Mutations in a minibinder against an XRE family antidote protein

The target was the XRE family plasmid maintenance system antidote protein from Paludibacter propionicigenes.

Target sequence: METFANNIIPFSPTHSGEILRDEIEFINISQRKLATQMGVSYTALNEILNLKRSVSVEFALRVEAVLGLEAEMLMNMQSRYNIQIARTDKTSMQQINRIDSVI

Starting minibinder sequence: MSIEEYRELREEFFRIFKKAVRKAVEKNLDFEEFKEVLEEELEKTGNEDLIEYGSKLYIIHLEELFEFYKEEEQ

The two are predicted to dock like this:
Amino acid sequence: METFANNIIPFSPTHSGEILRDEIEFINISQRKLATQMGVSYTALNEILNLKRSVSVEFALRVEAVLGLEAEMLMNMQSRYNIQIARTDKTSMQQINRIDSVI
Amino acid sequence: MSIEEYRELREEFFRIFKKAVRKAVEKNLDFEEFKEVLEEELEKTGNEDLIEYGSKLYIIHLEELFEFYKEEEQ
Repeated sequence: METFANNIIPFSPTHSGEILRDEIEFINISQRKLATQMGVSYTALNEILNLKRSVSVEFALRVEAVLGLEAEMLMNMQSRYNIQIARTDKTSMQQINRIDSVI
Repeated sequence: MSIEEYRELREEFFRIFKKAVRKAVEKNLDFEEFKEVLEEELEKTGNEDLIEYGSKLYIIHLEELFEFYKEEEQ
């Protein structure tokens, strides 16, 4: 009996680009071909796949149209990632925490 | 594979996945119990492509997908 996962799954937030990158690898489609079919620039797709840019609503809808991945799922994961990363950023949290002290 | 073949495979996988989520909600299963249900359902298909797809998705994203779709079932 094969298993679908190791006994230990690392805790880490998932950028929606990671999901898309894994799907692209499974399909074995080039980034340029996918960008053409989505109607986006190669640069926009590449930055998302390299986790340099967040998935936007329009981008998620284009992914759904071409690949069938649900846009709401992609946006939910991206939002959770963005919040979790921001909470670990000491500079951003210091500024946010000061909001209460101003009041 | 072609995008069309991928979409068909993905649609069948997520149909089975969502069925397993529905069982997990109905029986109040945790993630580890859900994985056993999903694995059993995939093995019943005998479709090696579905099993391979699920295994690749499973490594990193499965728990987050489970939580997302569990919320939609409620």

All structures and outcomes were computed rather than measured, with each effect reflecting how a structure prediction model scored the interface.

In round 1, L42I ranked about level with the parent, the best design so far, which was retained. Neither leucine nor isoleucine at this site in the binder's second helix made lasting contact with the target, so the swap probably left the interface undisturbed.

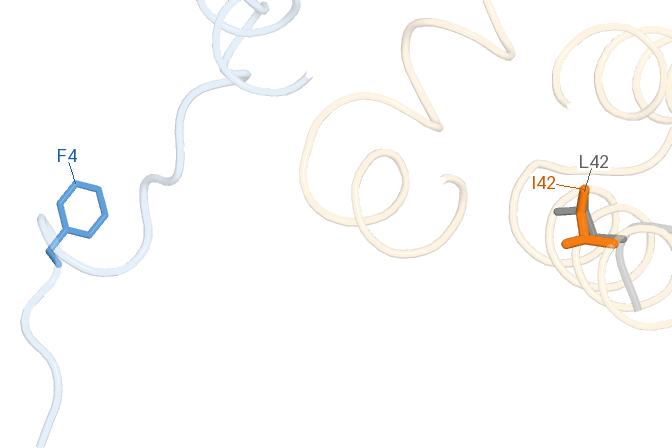
L42I is shown near target F4, with the old side chain in gray, the new one in orange and the target in blue. Each close-up shows one of several predicted models, with close polar atoms joined by dashes; the description keeps to bonds found in a majority of the models.

Round 2 combined E43D/E72Q, which also scored on a par with the parent and was not kept. Binder position 43, in helix 2, stayed clear of the target with either acid. In helix 4, binder E72 had lain near the like-charged target E72, whereas the neutral glutamine only grazed it. Removing that apparent repulsion brought no evident benefit in this pairing.

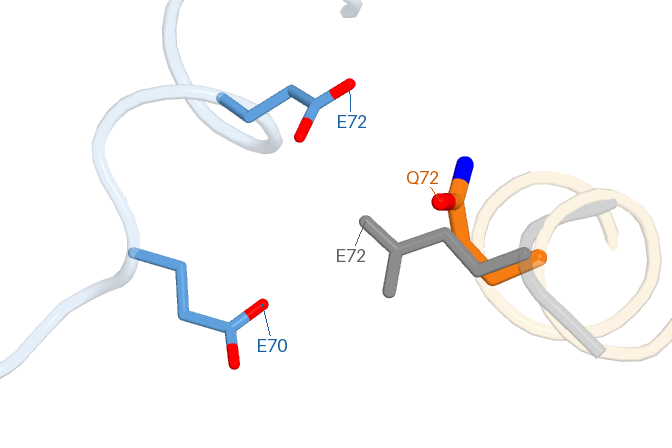
Binder mutation E72Q is shown with target E70 and E72.

In round 3, L57V ranked higher and became the parent. The leucine in helix 3 had only brushed target E23, but the smaller valine rested against target D22, E23 and F26. Binder Y58 also gained contact with target I19, R10 formed a hydrogen bond to the target L67 backbone, and H61 switched its hydrogen bond from target D22 to T14. Although binder I3 and Y6 each lost a contact, the shorter side chain seems to have let helix 3 settle more snugly.

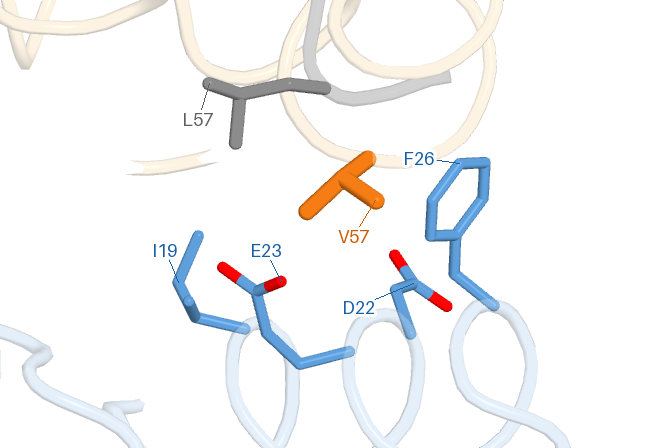
L57V is shown with target I19, D22, E23 and F26.

Y53F, in round 4, scored far below the parent and was discarded. The helix 3 tyrosine had lain against target E23 and F26 and donated a hydrogen bond to the E23 carboxylate. Phenylalanine kept only the F26 contact, and binder Y58 lost touch with target I19. Because the two side chains differ by just a hydroxyl, the result pointed to that group as an important partner for the target's acid.

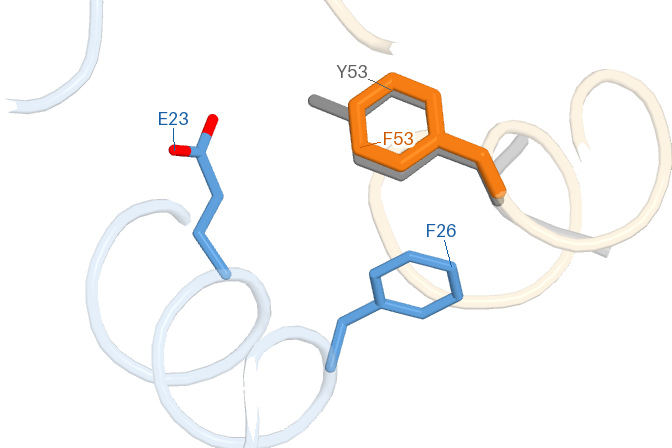
Y53F is shown with target E23 and F26.

Round 5 tested K56S/Y58F, which ranked lower and was dropped. Both sites lie in helix 3. Serine scarcely reached target F26, against which the long lysine had rested, while F58 lacked the tyrosine's hydrogen bond to target E23 and its contact with I19. Binder R10 also lost its bond to the target L67 backbone. Either mutation could have been responsible.

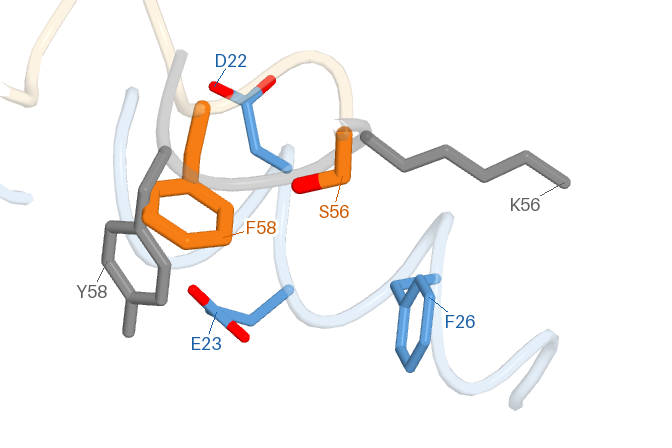
K56S/Y58F is shown with target D22, E23 and F26, with the old binder overlaid on the new pose.

In round 6, R7A left the ranking essentially unchanged, and the parent stayed. The helix 1 arginine had hydrogen-bonded to the backbone of target A65 and V66 and leaned on L67. Alanine made no persistent contact, which suggested that these interactions were dispensable, perhaps because an exposed, flexible arginine gains little from being held in place.

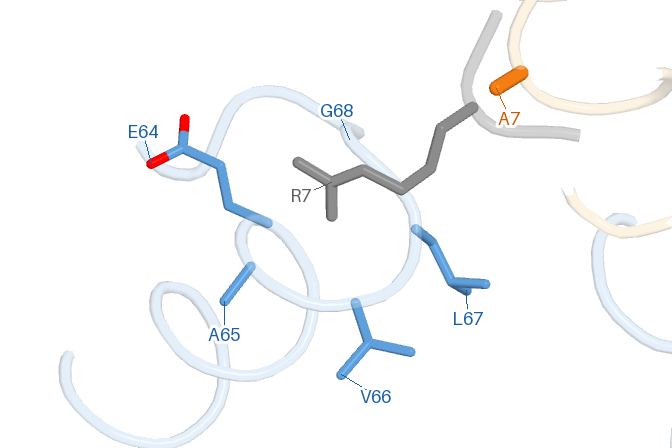
R7A is shown with target E64, A65, V66, L67 and G68.

M1W/H61S ranked far lower in round 7 and was rejected. At the binder's N terminus, tryptophan preserved the methionine's contacts with target F26 and I27, including the backbone hydrogen bond to I27. In the loop after helix 3, however, serine lost the histidine's hydrogen bond to target T14 and only skimmed T14, I19 and M77. The contacts made H61S the likelier cause, although it was not tested alone.

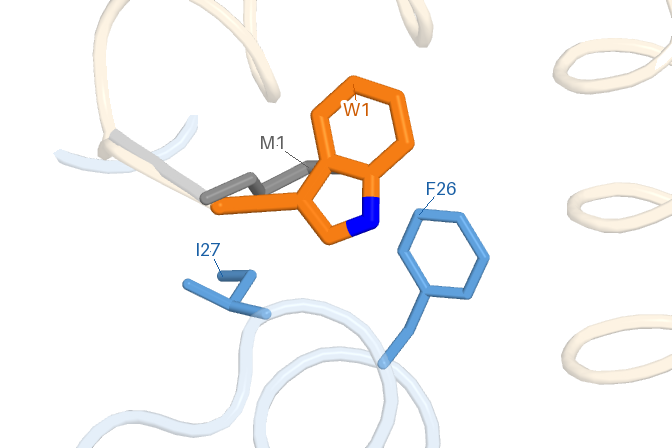
M1W is shown with target F26 and I27.

Round 8 introduced H61F/L65Q, which scored far below the parent and was not carried forward. F61 touched target T14, E18, I19 and M77 but could not hydrogen-bond to T14 as histidine had. In helix 4, L65 had met both target M73 and M77, whereas the polar glutamine met only M73. The salt bridge from binder K18 to target E70 also disappeared. A nonpolar ring beside an acid and an amide beside methionines were both plausible mismatches.

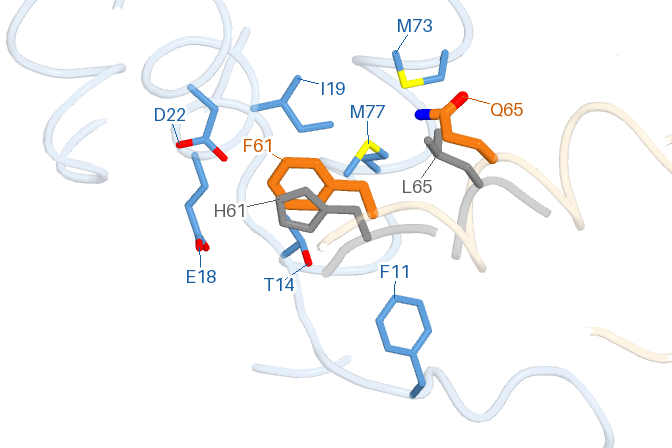
H61F/L65Q is shown with target F11, T14, E18, I19, D22, M73 and M77.

With L65I, round 9 ranked about the same as the parent, which remained in place. Isoleucine kept the contact with target M77 and gave up M73, which binder Y69 picked up. The methionine patch thus appeared to tolerate a hydrophobic side chain of different shape.

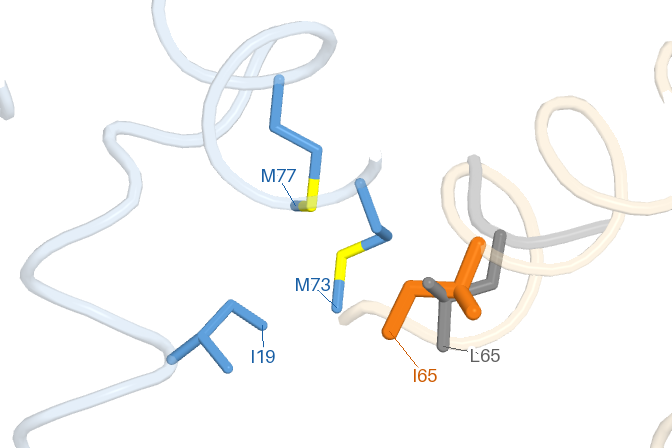
L65I is shown with target I19, M73 and M77.

In round 10, R7F scored far below the parent and was set aside. Phenylalanine still touched target L67 but lacked the arginine's hydrogen bonds to the A65 and V66 backbone. Alanine had shed those bonds without penalty, so the rigid ring itself was the more likely problem. It may have displaced the start of helix 1, since binder M1 lost both its packing and its backbone bond with target I27.

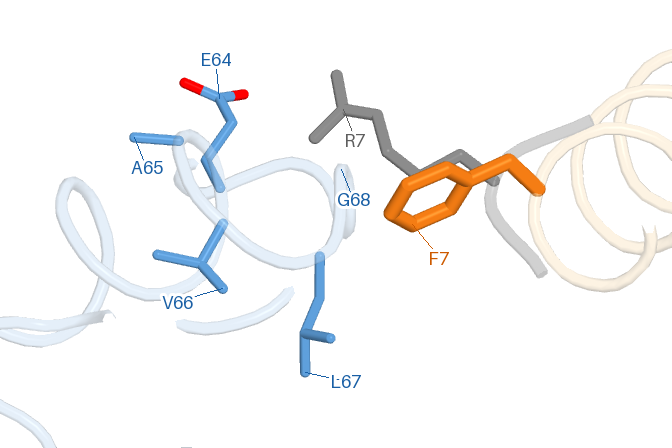
R7F is shown with target E64, A65, V66, L67 and G68.

V57R/Y58F, in round 11, ranked lower and was not adopted. Of the valine's partners on the target, D22, E23 and F26, arginine retained only F26, and it formed no salt bridge with the nearby acids. F58 lay against target E23 without the tyrosine's hydrogen bond or its I19 contact. Both designs containing Y58F had now scored below the parent, consistent with a useful hydroxyl, but each carried another mutation.

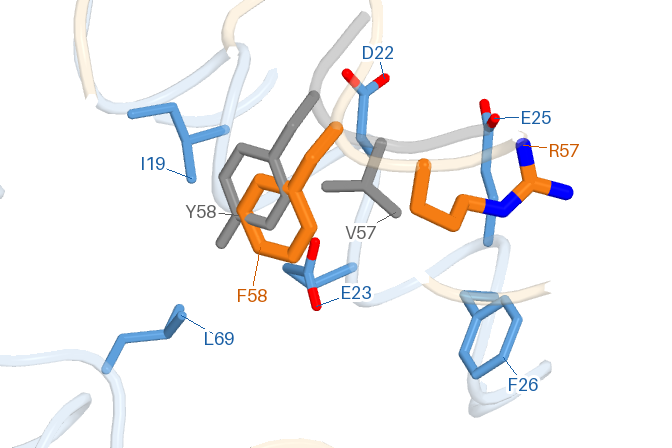
V57R/Y58F is shown with target I19, D22, E23, E25, F26 and L69.

Round 12 paired I3M/I60K, which scored above the parent and replaced it. In helix 1, isoleucine had rested on target I29, while methionine made glancing contacts with I27, I29, V66 and L67. In the loop after helix 3, I60 had made no regular contact, and lysine just reached target D22. A positive charge near this acidic surface may have helped, but such light contacts did not clearly explain the gain.

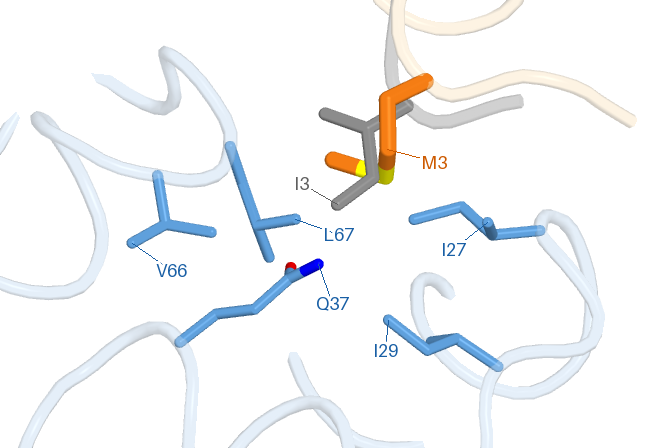
I3M is shown with target I27, I29, Q37, V66 and L67.

In round 13, Y53N/K56V ranked far lower, so the parent was kept. Both new side chains still touched target F26, but the short asparagine lost the tyrosine's hydrogen bond and packing with E23. Binder R10 formed a salt bridge with that acid while letting go of target G68, and M1 lost its backbone bond to target I27. The outcome echoed Y53F, though K56V may have contributed.

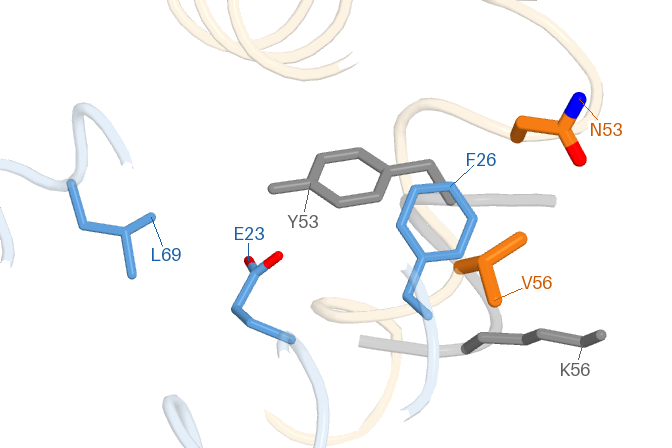
Y53N/K56V is shown with target E23, F26 and L69.

E52I scored much like the parent in round 14 and was not retained. The helix 3 glutamate had lain against target F26, which isoleucine only grazed. This contact seemed to be peripheral, and added hydrophobicity here offered no advantage.

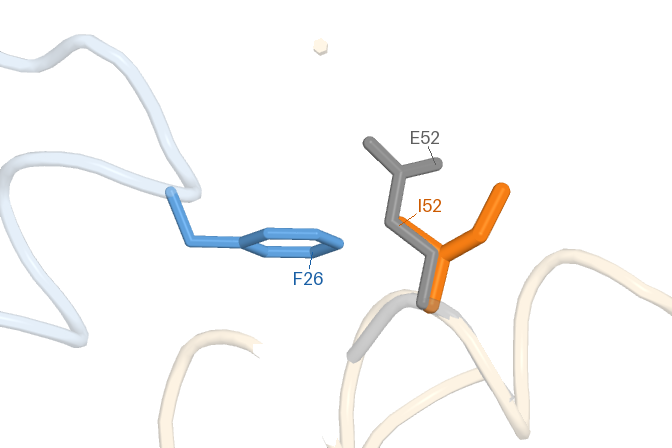
E52I is shown with target F26.

In round 15, L9Q/F68A ranked far below the parent and was discarded. Glutamine in helix 1 largely gave up the leucine's contact with target F26. In helix 4, F68 had covered target E72, M73 and N76, whereas alanine offered only a backbone hydrogen bond to N76. Nonpolar contact was thus removed at two separate parts of the interface, and the cost could not be divided between them.

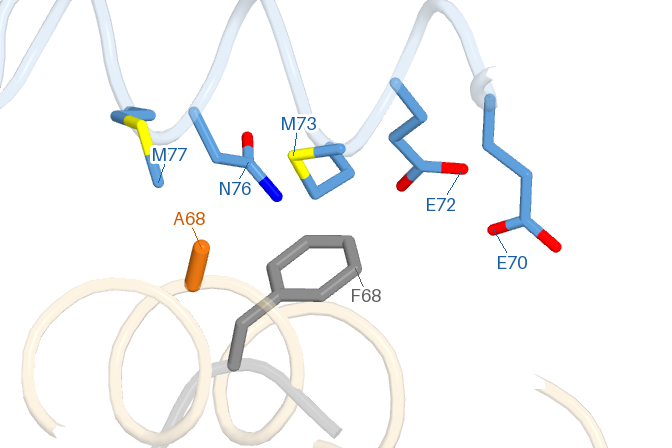
F68A is shown with target E70, E72, M73, N76 and M77.

Round 16 tested L9I/H61R, which ranked higher and became the parent. Isoleucine maintained the contact with target F26. Arginine gave up the histidine's hydrogen bond to target T14 but lay along T14, E18 and I19 and formed a salt bridge with D22. Binder Y6 regained contact with target F26 as K56 lost it. A long, positive side chain plausibly suited this acidic patch better than histidine, serine or phenylalanine, although L9I may have shared in the gain.

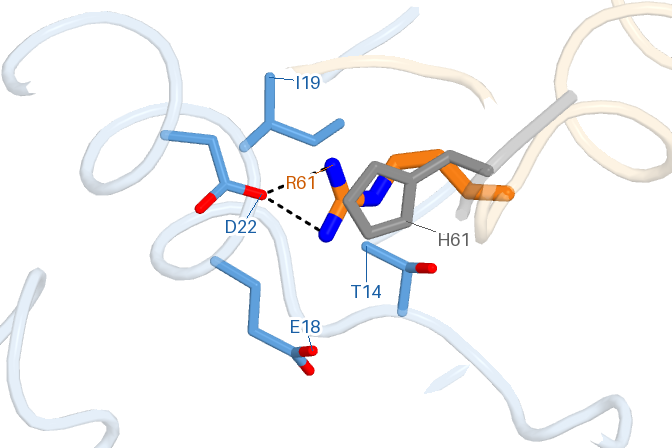
H61R is shown with target T14, E18, I19 and D22.

The best design overall carried I3M/L9I/L57V/I60K/H61R. It ranked far above the starting design, and its interface was predicted with confidence.

Final minibinder sequence: MSMEEYREIREEFFRIFKKAVRKAVEKNLDFEEFKEVLEEELEKTGNEDLIEYGSKVYIKRLEELFEFYKEEEQ

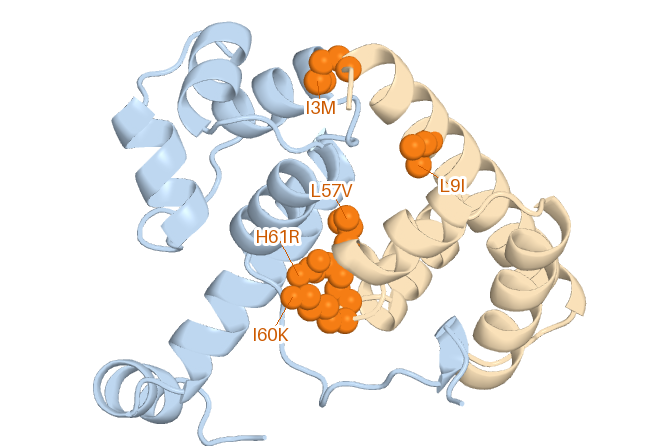
The final complex is shown with the target in pale blue, the binder in pale orange and the mutated side chains as orange spheres.

Taken together, the predictions favored a binder that meets the target's acids with hydrogen-bond donors and positive charges. Target E23 accepted hydrogen bonds from binder Y6, Y53 and Y58, with the clearest evidence of importance at Y53. Target D22 formed salt bridges with binder K60 and R61 in the final model, and the compact V57 fitted beside them better than leucine had. Nonpolar patches were best matched by nonpolar side chains: binder I9 against target F26, leucine or isoleucine at binder position 65 against the M73/M77 patch, and the ring of binder F68 over target M73 and N76. Binder positions 42, 43, 52 and 72 tolerated the substitutions tried, as did position 7 with alanine.

The changes most clearly disfavored were removing the Y53 hydroxyl and placing a bulky ring at binder position 7. On evidence from paired mutations only, the predictions also argued against removing the Y58 hydroxyl, putting serine or phenylalanine at 61, making 9 or 65 polar, and truncating F68.